User: The target is the contractile injection system tube protein N-terminal domain-containing protein, from bacteria.

Target sequence: MGIELAMARPPRCVLVNVTSGASIECLFNPTQLSEKVQVHWNRLVVPGLSHHVLQFQSTGNRQFASVEFYADRVFAREQPDAPDILEFRAFLRALTVPPAGTDGVVDTAPPRVLVLWPGVVTVEAVVTSVEFQYRQLALDGGVLVYAASVSFEEILDARVTRNALSEAG

Starting minibinder: QPIEFGQDGKTPYLRIGGKRYPYPAELWIRYLARVLAVIRRAKKAARLSREEKAEIHRLFREWIRELREEARRAQ

Computed backbone of the complex, before any changes:
């Protein structure tokens, strides 16, 4: 499932499972990207005061909500370098569970993902949700078309600011 | 100026500042291969070190610079 370019087509968003080293190219680039940062404030109630006092608690990491990956089996089969849509689904599912072989370590987490979106963003993240909407099924019950809505949250170490990646390009 | 990617029929292009340029597919292949090499060296750690993340971002910036240079040569 490597990156093969039999035709000169636009680069597609690539997801890399950091634990396994496996990568997969999406079939269609998402058409939009929503970025959110949450700021948490404690609300203190002081008897006799006409309003709440706000105490800063924290600023969260960048969150990317409901990035939609569309998959069409017929279209994928017409592209010699495109992944099978069920393989793409399995790849996304693997990002939501701890890796196989974990034997009871409570701090084991699902794999981190490196999102390589050409010209848009390069980010290491964890997946916070995946939703599959199956839009077309074959008569035998096989999946022909689905939309996968993936949410993920950027992971930063202590010395990398949230804006460093966007300034890169 | 942001770089956008598109396709006109079967002819891919990149767009910078509203102008279209030929898409240099070999630059994407090289960038991705370099990133995946970093990942392969790191995979036993199940995470990327600070140095590995910095290298991946450096590779991204280099790819963007090469795209802009290629577009400039096409003028």
């Amino acid at each position: 499932m490597g990156i093969e370019l039999a035709m000169a087509r636009p680069p597609r968003c690539v997801l890399v499972n950091v634990t396994s080293g496996a990568s997969i190219e999406c079939l269609f680039n998402p058409t939009q990207l929503s970025e959110k940062v949450q700021v948490h404030w404690n609300r203190l109630v002081v008897p006799g005061l006409s309003h709440h006092v706000l105490q800063f608690q924290s600023t969260g990491n960048r969150q990317f909500a409901s990035v939609e990956f569309y998959a069409d089996r017929v279209f994928a089969r017409e592209q010699p370098d495109a992944p099978d849509i069920l393989e793409f689904r399995a790849f996304l599912r693997a990002l939501t569970v701890p890796p196989a072989g974990t034997d009871g370590v409570v701090d084991t987490a699902p794999p981190r993902v490196l999102v390589l979106w050409p010209g848009v963003v390069t980010v290491e993240a964890v997946v916070t949700s995946v939703e599959f909407q199956y839009r077309q099924l074959a008569l035998d019950g096989g999946v022909l078309v689905y939309a996968a809505s993936v949410s993920f949250e950027e992971i930063l170490d202590a010395r990398v600011t949230r804006n460093a990646l966007s300034e890169a390009g | 100026q942001p770089i956008e990617f598109g396709q006109d029929g079967k002819t891919p292009y990149l767009r910078i500042g509203g102008k279209r340029y030929p898409y240099p597919a070999e630059l994407w292949i090289r960038y991705l291969a370099r990133v995946l090499a970093v990942i392969r060296r790191a995979k036993k750690a199940a995470r990327l070190s600070r140095e590995e993340k910095a290298e991946i971002h450096r590779l991204f910036r280099e790819w963007i610079r090469e795209l802009r240079e290629e577009a400039r040569r096409a003028q």

Advisor: All structures and binding outcomes here are predicted rather than measured.

User: The first trial changes Ala25 to Pro in the binder's first helix. What happens?

Advisor: Predicted affinity rises, making this the best design so far. Ala25 only grazes the target's Leu5 and Ala8, whereas Pro25 rests against target Met7, which binder Ile29 now also reaches. The proline ring may offer the methionine a better nonpolar surface.

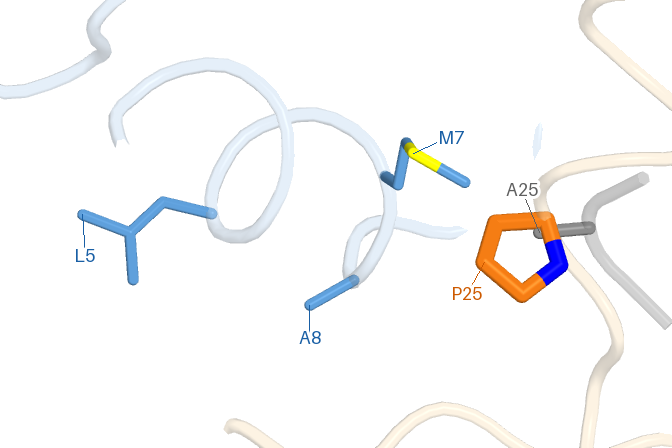
Ala25 to Pro near target Leu5, Met7 and Ala8, with the old side chain gray, the new one orange and target residues blue. These views use one predicted model apiece and draw its polar contacts as dashes; the discussion ignores those that don't recur across predictions.

User: With Pro25 kept, what about Leu32 to Glu, Leu48 to Val and Arg61 to Phe?

Advisor: Computed binding goes down sharply, and the set is dropped. Beforehand, binder Leu32 lies at the edge of target Val14 and Leu116, and binder Arg61 forms a salt bridge with target Glu167. Leu48, in the loop between the binder's helices, sits against target Val18 and Glu124, with a backbone hydrogen bond to the latter. The variant cannot be placed reliably. A charge beside nonpolar residues, a shorter loop side chain or the missing salt bridge could each be responsible.

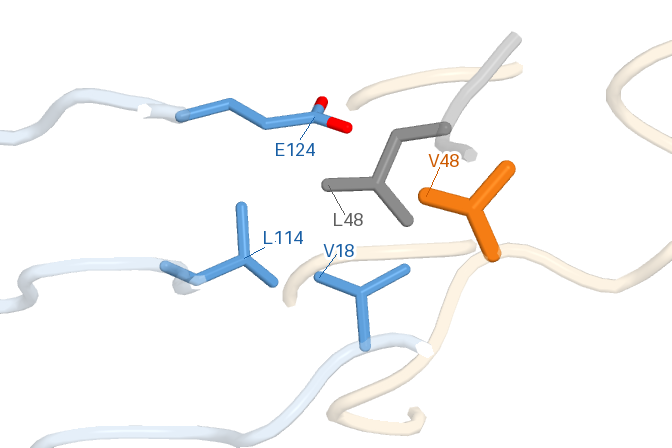
Leu48 to Val, with target Val18, Leu114 and Glu124.

User: How does Trp63 to Ile, in the second helix, fare?

Advisor: It is predicted to bind far more weakly, so Trp63 stays. The tryptophan lies against Pro11 and Pro118, from separate target loops, while isoleucine yields no dependable binding arrangement. Aromatic faces pair well with proline rings, and a smaller aliphatic side chain probably cannot span both.

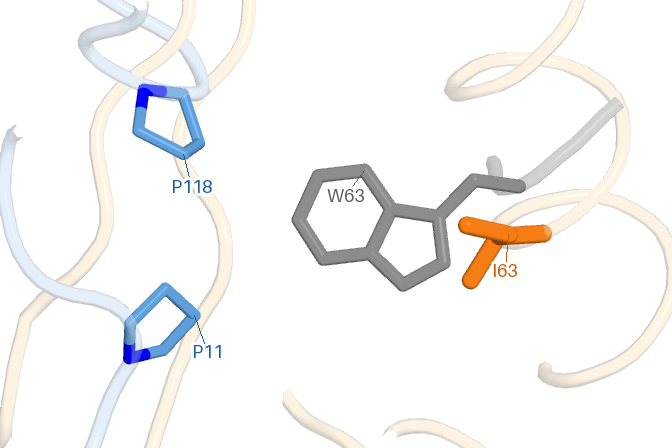
Trp63 to Ile, laid onto the earlier design's pose beside target Pro11 and Pro118.

User: And Ile64 to Tyr, next door?

Advisor: Predicted affinity is much higher, and Tyr64 joins the best design so far. Isoleucine makes no consistent contact with the target, while tyrosine just reaches its Pro118 and Gly119. A longer, aromatic side chain may help cover this loop, though so light a touch does not fully explain so large a gain.

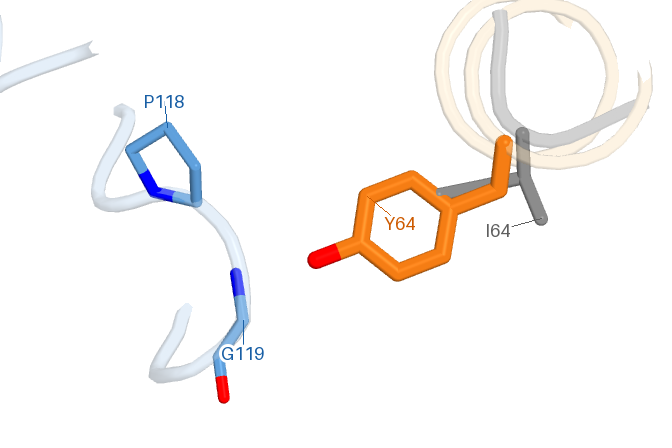
Ile64 to Tyr, with target Pro118 and Gly119.

User: What does Leu48 to Ala do on that background?

Advisor: The substitution is predicted to be severely damaging and is not kept. Leucine fits against target Val18 and Glu124, and with alanine the binder has no well-defined placement. Alanine could in principle make the same backbone hydrogen bond to Glu124, so the loss points to leucine's nonpolar bulk, which may hold the loop in position.

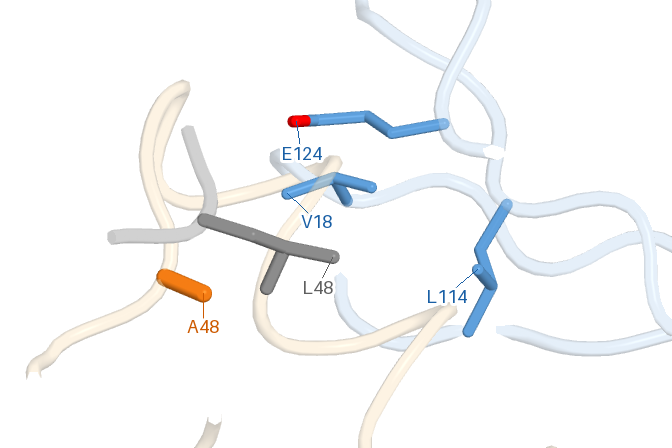
Leu48 to Ala, laid onto the earlier design's pose beside target Val18, Leu114 and Glu124.

User: Next come Phe5 to Leu in the first strand and Arg47 to Asp in the loop.

Advisor: Predicted affinity falls steeply, and neither is carried forward. Phe5 normally covers target Pro11. Arg47 lies against target Arg112, despite their shared charge, and forms a salt bridge with target Asp157. The variant's position is uncertain. Aspartate might suit Arg112 but repel Asp157, and leucine gives up an aromatic face, so either substitution could contribute.

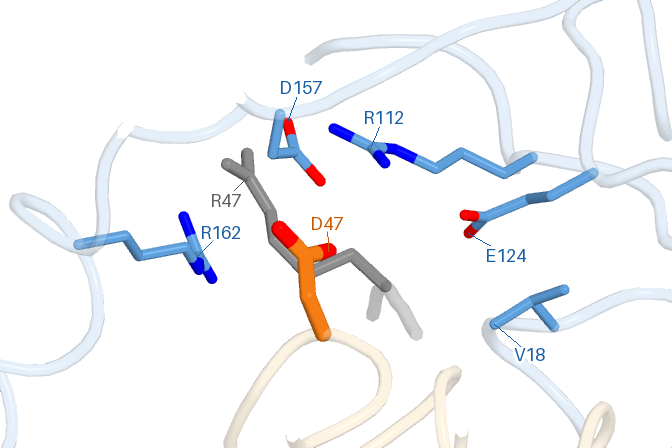
Arg47 to Asp, laid onto the earlier design's pose among target Val18, Arg112, Glu124, Asp157 and Arg162.

User: What about Ala46 to Ser, in the same loop?

Advisor: Computed binding goes down, so the best design so far keeps alanine. Both residues only brush target Val18, Thr19 and Arg112, and the contacts do not explain the difference. Perhaps the added hydroxyl takes up room or sheds water without finding a partner.

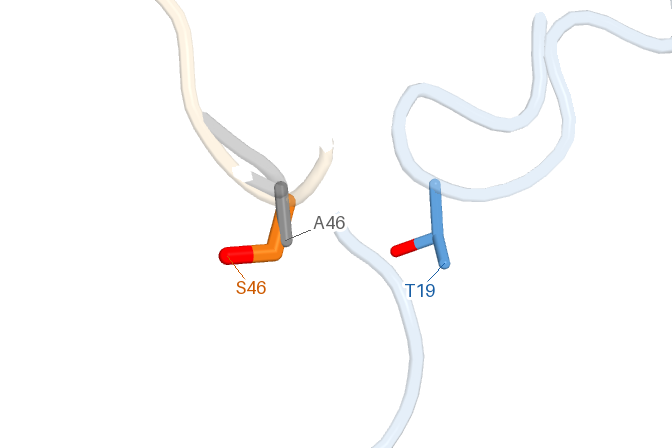
Ala46 to Ser, beside target Thr19.

User: Suppose Phe5 to Tyr, Pro25 to Glu and His57 to Thr come together.

Advisor: That variant is predicted to bind much more weakly and is set aside. In the best design so far, Phe5 meets target Pro11, His57 in the second helix meets target Thr122, and Pro25 no longer has a persistent target contact. No reliable complex emerges for the variant. Threonine may be too short to reach Thr122, but the new hydroxyl and charge at the other positions could matter too.

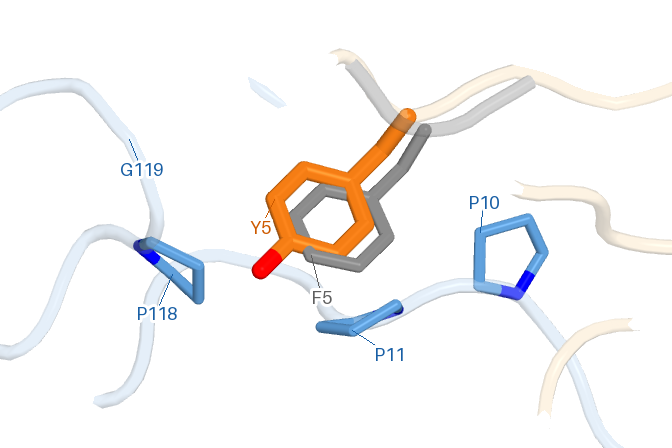
Phe5 to Tyr, laid onto the earlier design's pose near target Pro10, Pro11, Pro118 and Gly119.

User: How about Ile39 to Val in the first helix, with Ala46 to Gly?

Advisor: The pair is predicted to be advantageous, and both enter the best design so far. Ile39 contacts Val16 and Leu114 on the target's strands. Valine keeps only Val16, while binder Leu36 gains a contact with target Ser23. Gly46 skims the same residues as alanine did. Smaller side chains may let the helix and loop settle differently, but neither substitution can be credited alone.

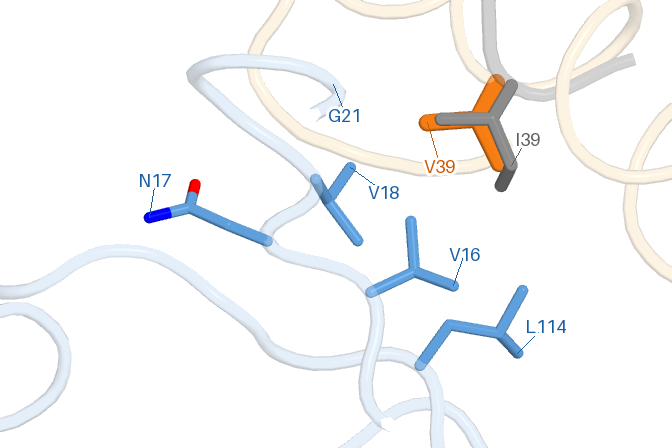
Ile39 to Val, with target Val16, Asn17, Val18, Gly21 and Leu114.

User: From there, what follows from Val39 to Leu, Ala42 to Ser and Lys53 to Arg?

Advisor: Predicted affinity is far lower, and all are discarded. Val39 rests on target Val16, and Ala42 has no regular target partner. Lys53, in the second helix, forms a salt bridge with target Glu124 and a hydrogen bond to the backbone of target Ile155. The variant finds no convincing fit. Arginine keeps the charge but may not reproduce that geometry, although the other substitutions could equally be at fault.

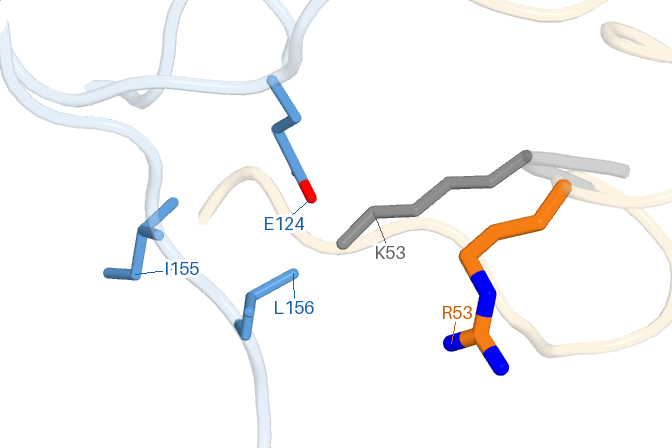
Lys53 to Arg, laid onto the earlier design's pose beside target Glu124, Ile155 and Leu156.

User: What happens with Trp28 to Phe, in the first helix?

Advisor: It is predicted to be tolerated, with essentially no change, and the best design so far retains Trp28. Tryptophan touches target Pro11, Val14 and Pro118, while phenylalanine keeps only Pro11. An aromatic ring against that proline seems to be enough here.

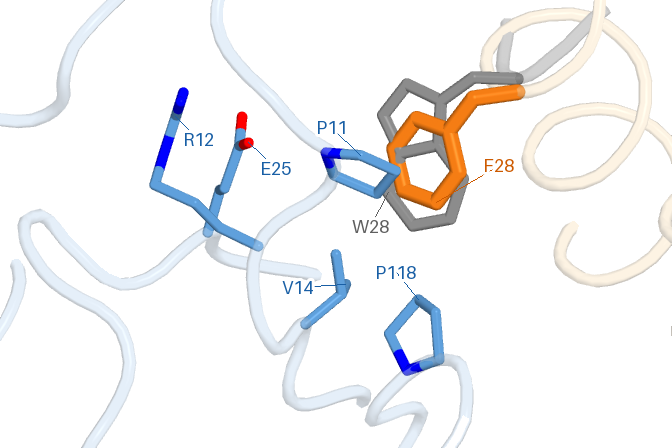
Trp28 to Phe, with target Pro11, Arg12, Val14, Glu25 and Pro118.

User: And Val35 to Leu, in that helix, together with Leu48 to Ser?

Advisor: Computed binding goes down a long way, so neither is adopted. Val35 sits on target Leu116, and Leu48 now nestles among target Val18, Leu114 and Glu124. The variant's contacts cannot be assigned with confidence. As with alanine, removing leucine's bulk could account for the loss, leaving the effect of Leu35 unknown.

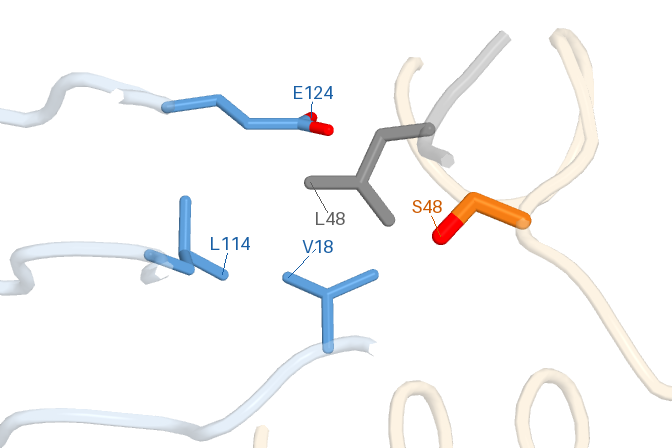
Leu48 to Ser, with target Val18, Leu114 and Glu124.

User: What do Phe5 to His and Arg47 to Gly do?

Advisor: Predicted affinity falls, and the pair is left behind. Histidine preserves the contact with target Pro11. Glycine stays only loosely near target Val18, Arg112 and Glu124, giving up arginine's packing against Arg112 and its salt bridge with target Asp157. That loss is a plausible cause, though the more polar ring at position 5 may share the blame.

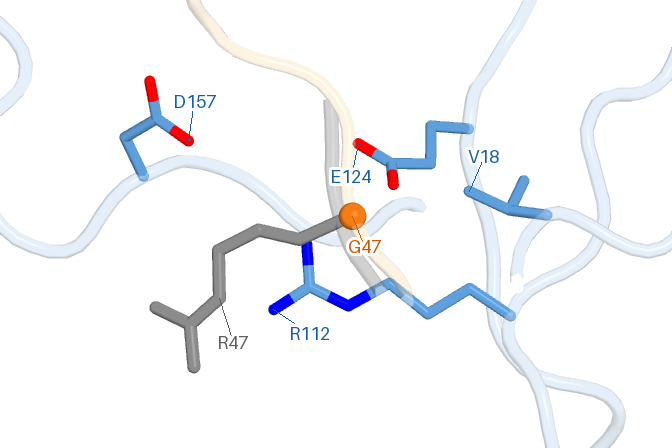
Arg47 to Gly, with target Val18, Arg112, Glu124 and Asp157.

User: How does Trp63 to Leu compare with the best design so far?

Advisor: It is predicted to bind more weakly, so tryptophan remains. Leucine fails to maintain contact with target Pro11 and Pro118, and new packing between binder Arg47 and target Asp157 does not make up for it. Together with the isoleucine trial, this suggests that position 63 needs a broad ring as well as hydrophobicity.

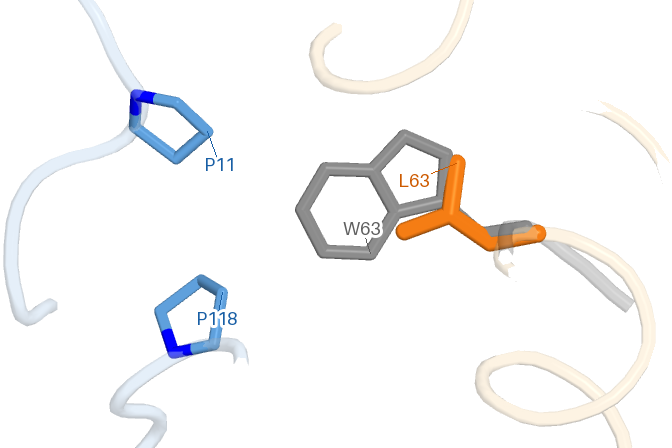
Trp63 to Leu, with target Pro11 and Pro118.

User: What about Pro12 to Tyr, in the binder's second strand?

Advisor: The substitution is predicted to be damaging, and Pro12 stays. Proline contacts target Pro10, while tyrosine spreads across target Ala8, Arg9 and Pro10. However, binder Gln7 loses its own contact with Pro10. The larger ring may displace its neighbor, or the strand may miss proline's rigidity.

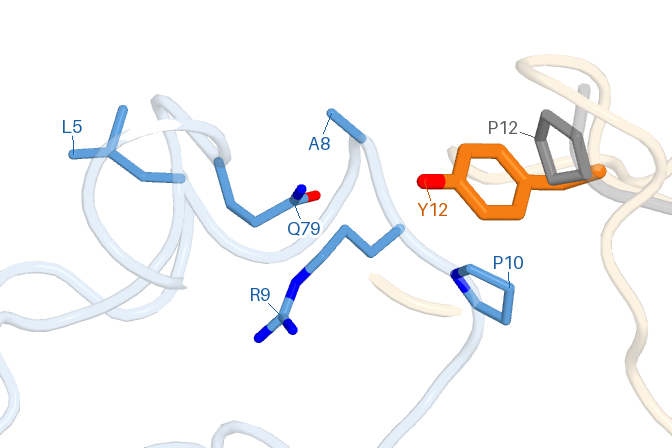
Pro12 to Tyr, with target Leu5, Ala8, Arg9, Pro10 and Gln79.

User: What comes of Arg50 to Gly, Phe60 to Glu and Tyr64 to Phe, all in the second helix?

Advisor: Computed binding goes up, and all are kept. Arg50 sits near the similarly charged target Arg159. Glycine removes that likely repulsion and lightly touches target Ala164. Phe60 only grazes target Pro118 and Gly119, whereas Glu60 lies against Pro118 and hydrogen bonds to the Gly119 backbone and to target Thr122. Phe64 trades tyrosine's hydrogen bond to the Gly119 backbone for packing against Pro118 and Gly119, and binder Tyr31 now meets Pro118 too. The target loop appears better enclosed, but the individual contributions cannot be separated.

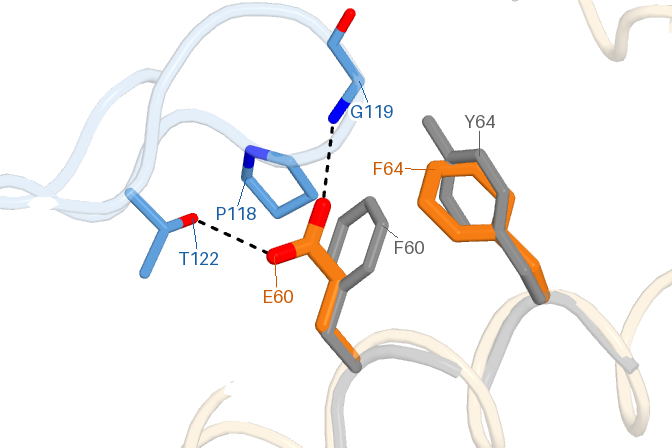
Phe60 to Glu and Tyr64 to Phe, with target Pro118, Gly119 and Thr122.

User: Which design ranks highest overall?

Advisor: The one carrying Pro25, Val39, Gly46, Gly50, Glu60 and Phe64, which is predicted to bind far more tightly than the start, in a confidently modelled complex.

Final sequence: QPIEFGQDGKTPYLRIGGKRYPYPPELWIRYLARVLAVVRRAKKAGRLSGEEKAEIHRLEREWFRELREEARRAQ

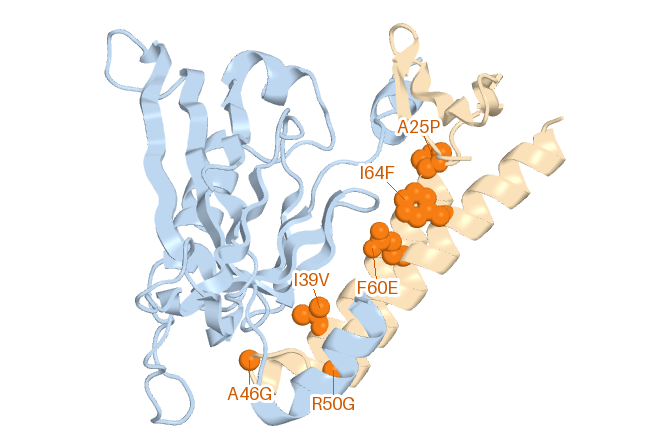
The whole final complex, with the target pale blue, the binder pale orange and side chains that differ from the start as orange spheres.

User: What does this target want from a binder?

Advisor: The predictions favor aromatic rings around the target's Pro11 and Pro118. That means tryptophan at binder position 63, tryptophan or phenylalanine at 28, and phenylalanine or tyrosine at 64. They also strongly favor binder Leu48 against target Val18, Leu114 and Glu124. Nonpolar binder residues Leu32, Val35, Leu36 and Val39 cover the target's strands.

Other preferences rest on combined substitutions and are less certain. These include Phe5 on target Pro11, Arg47 near target Arg112 and Asp157, Lys53 paired with target Glu124, His57 and Glu60 at target Thr122, and glycine at 46 and 50.

The predictions argue against small side chains at binder position 48, aliphatic replacements for Trp63, serine at 46 and tyrosine at 12. More tentatively, they favor keeping positive charge away from target Arg159.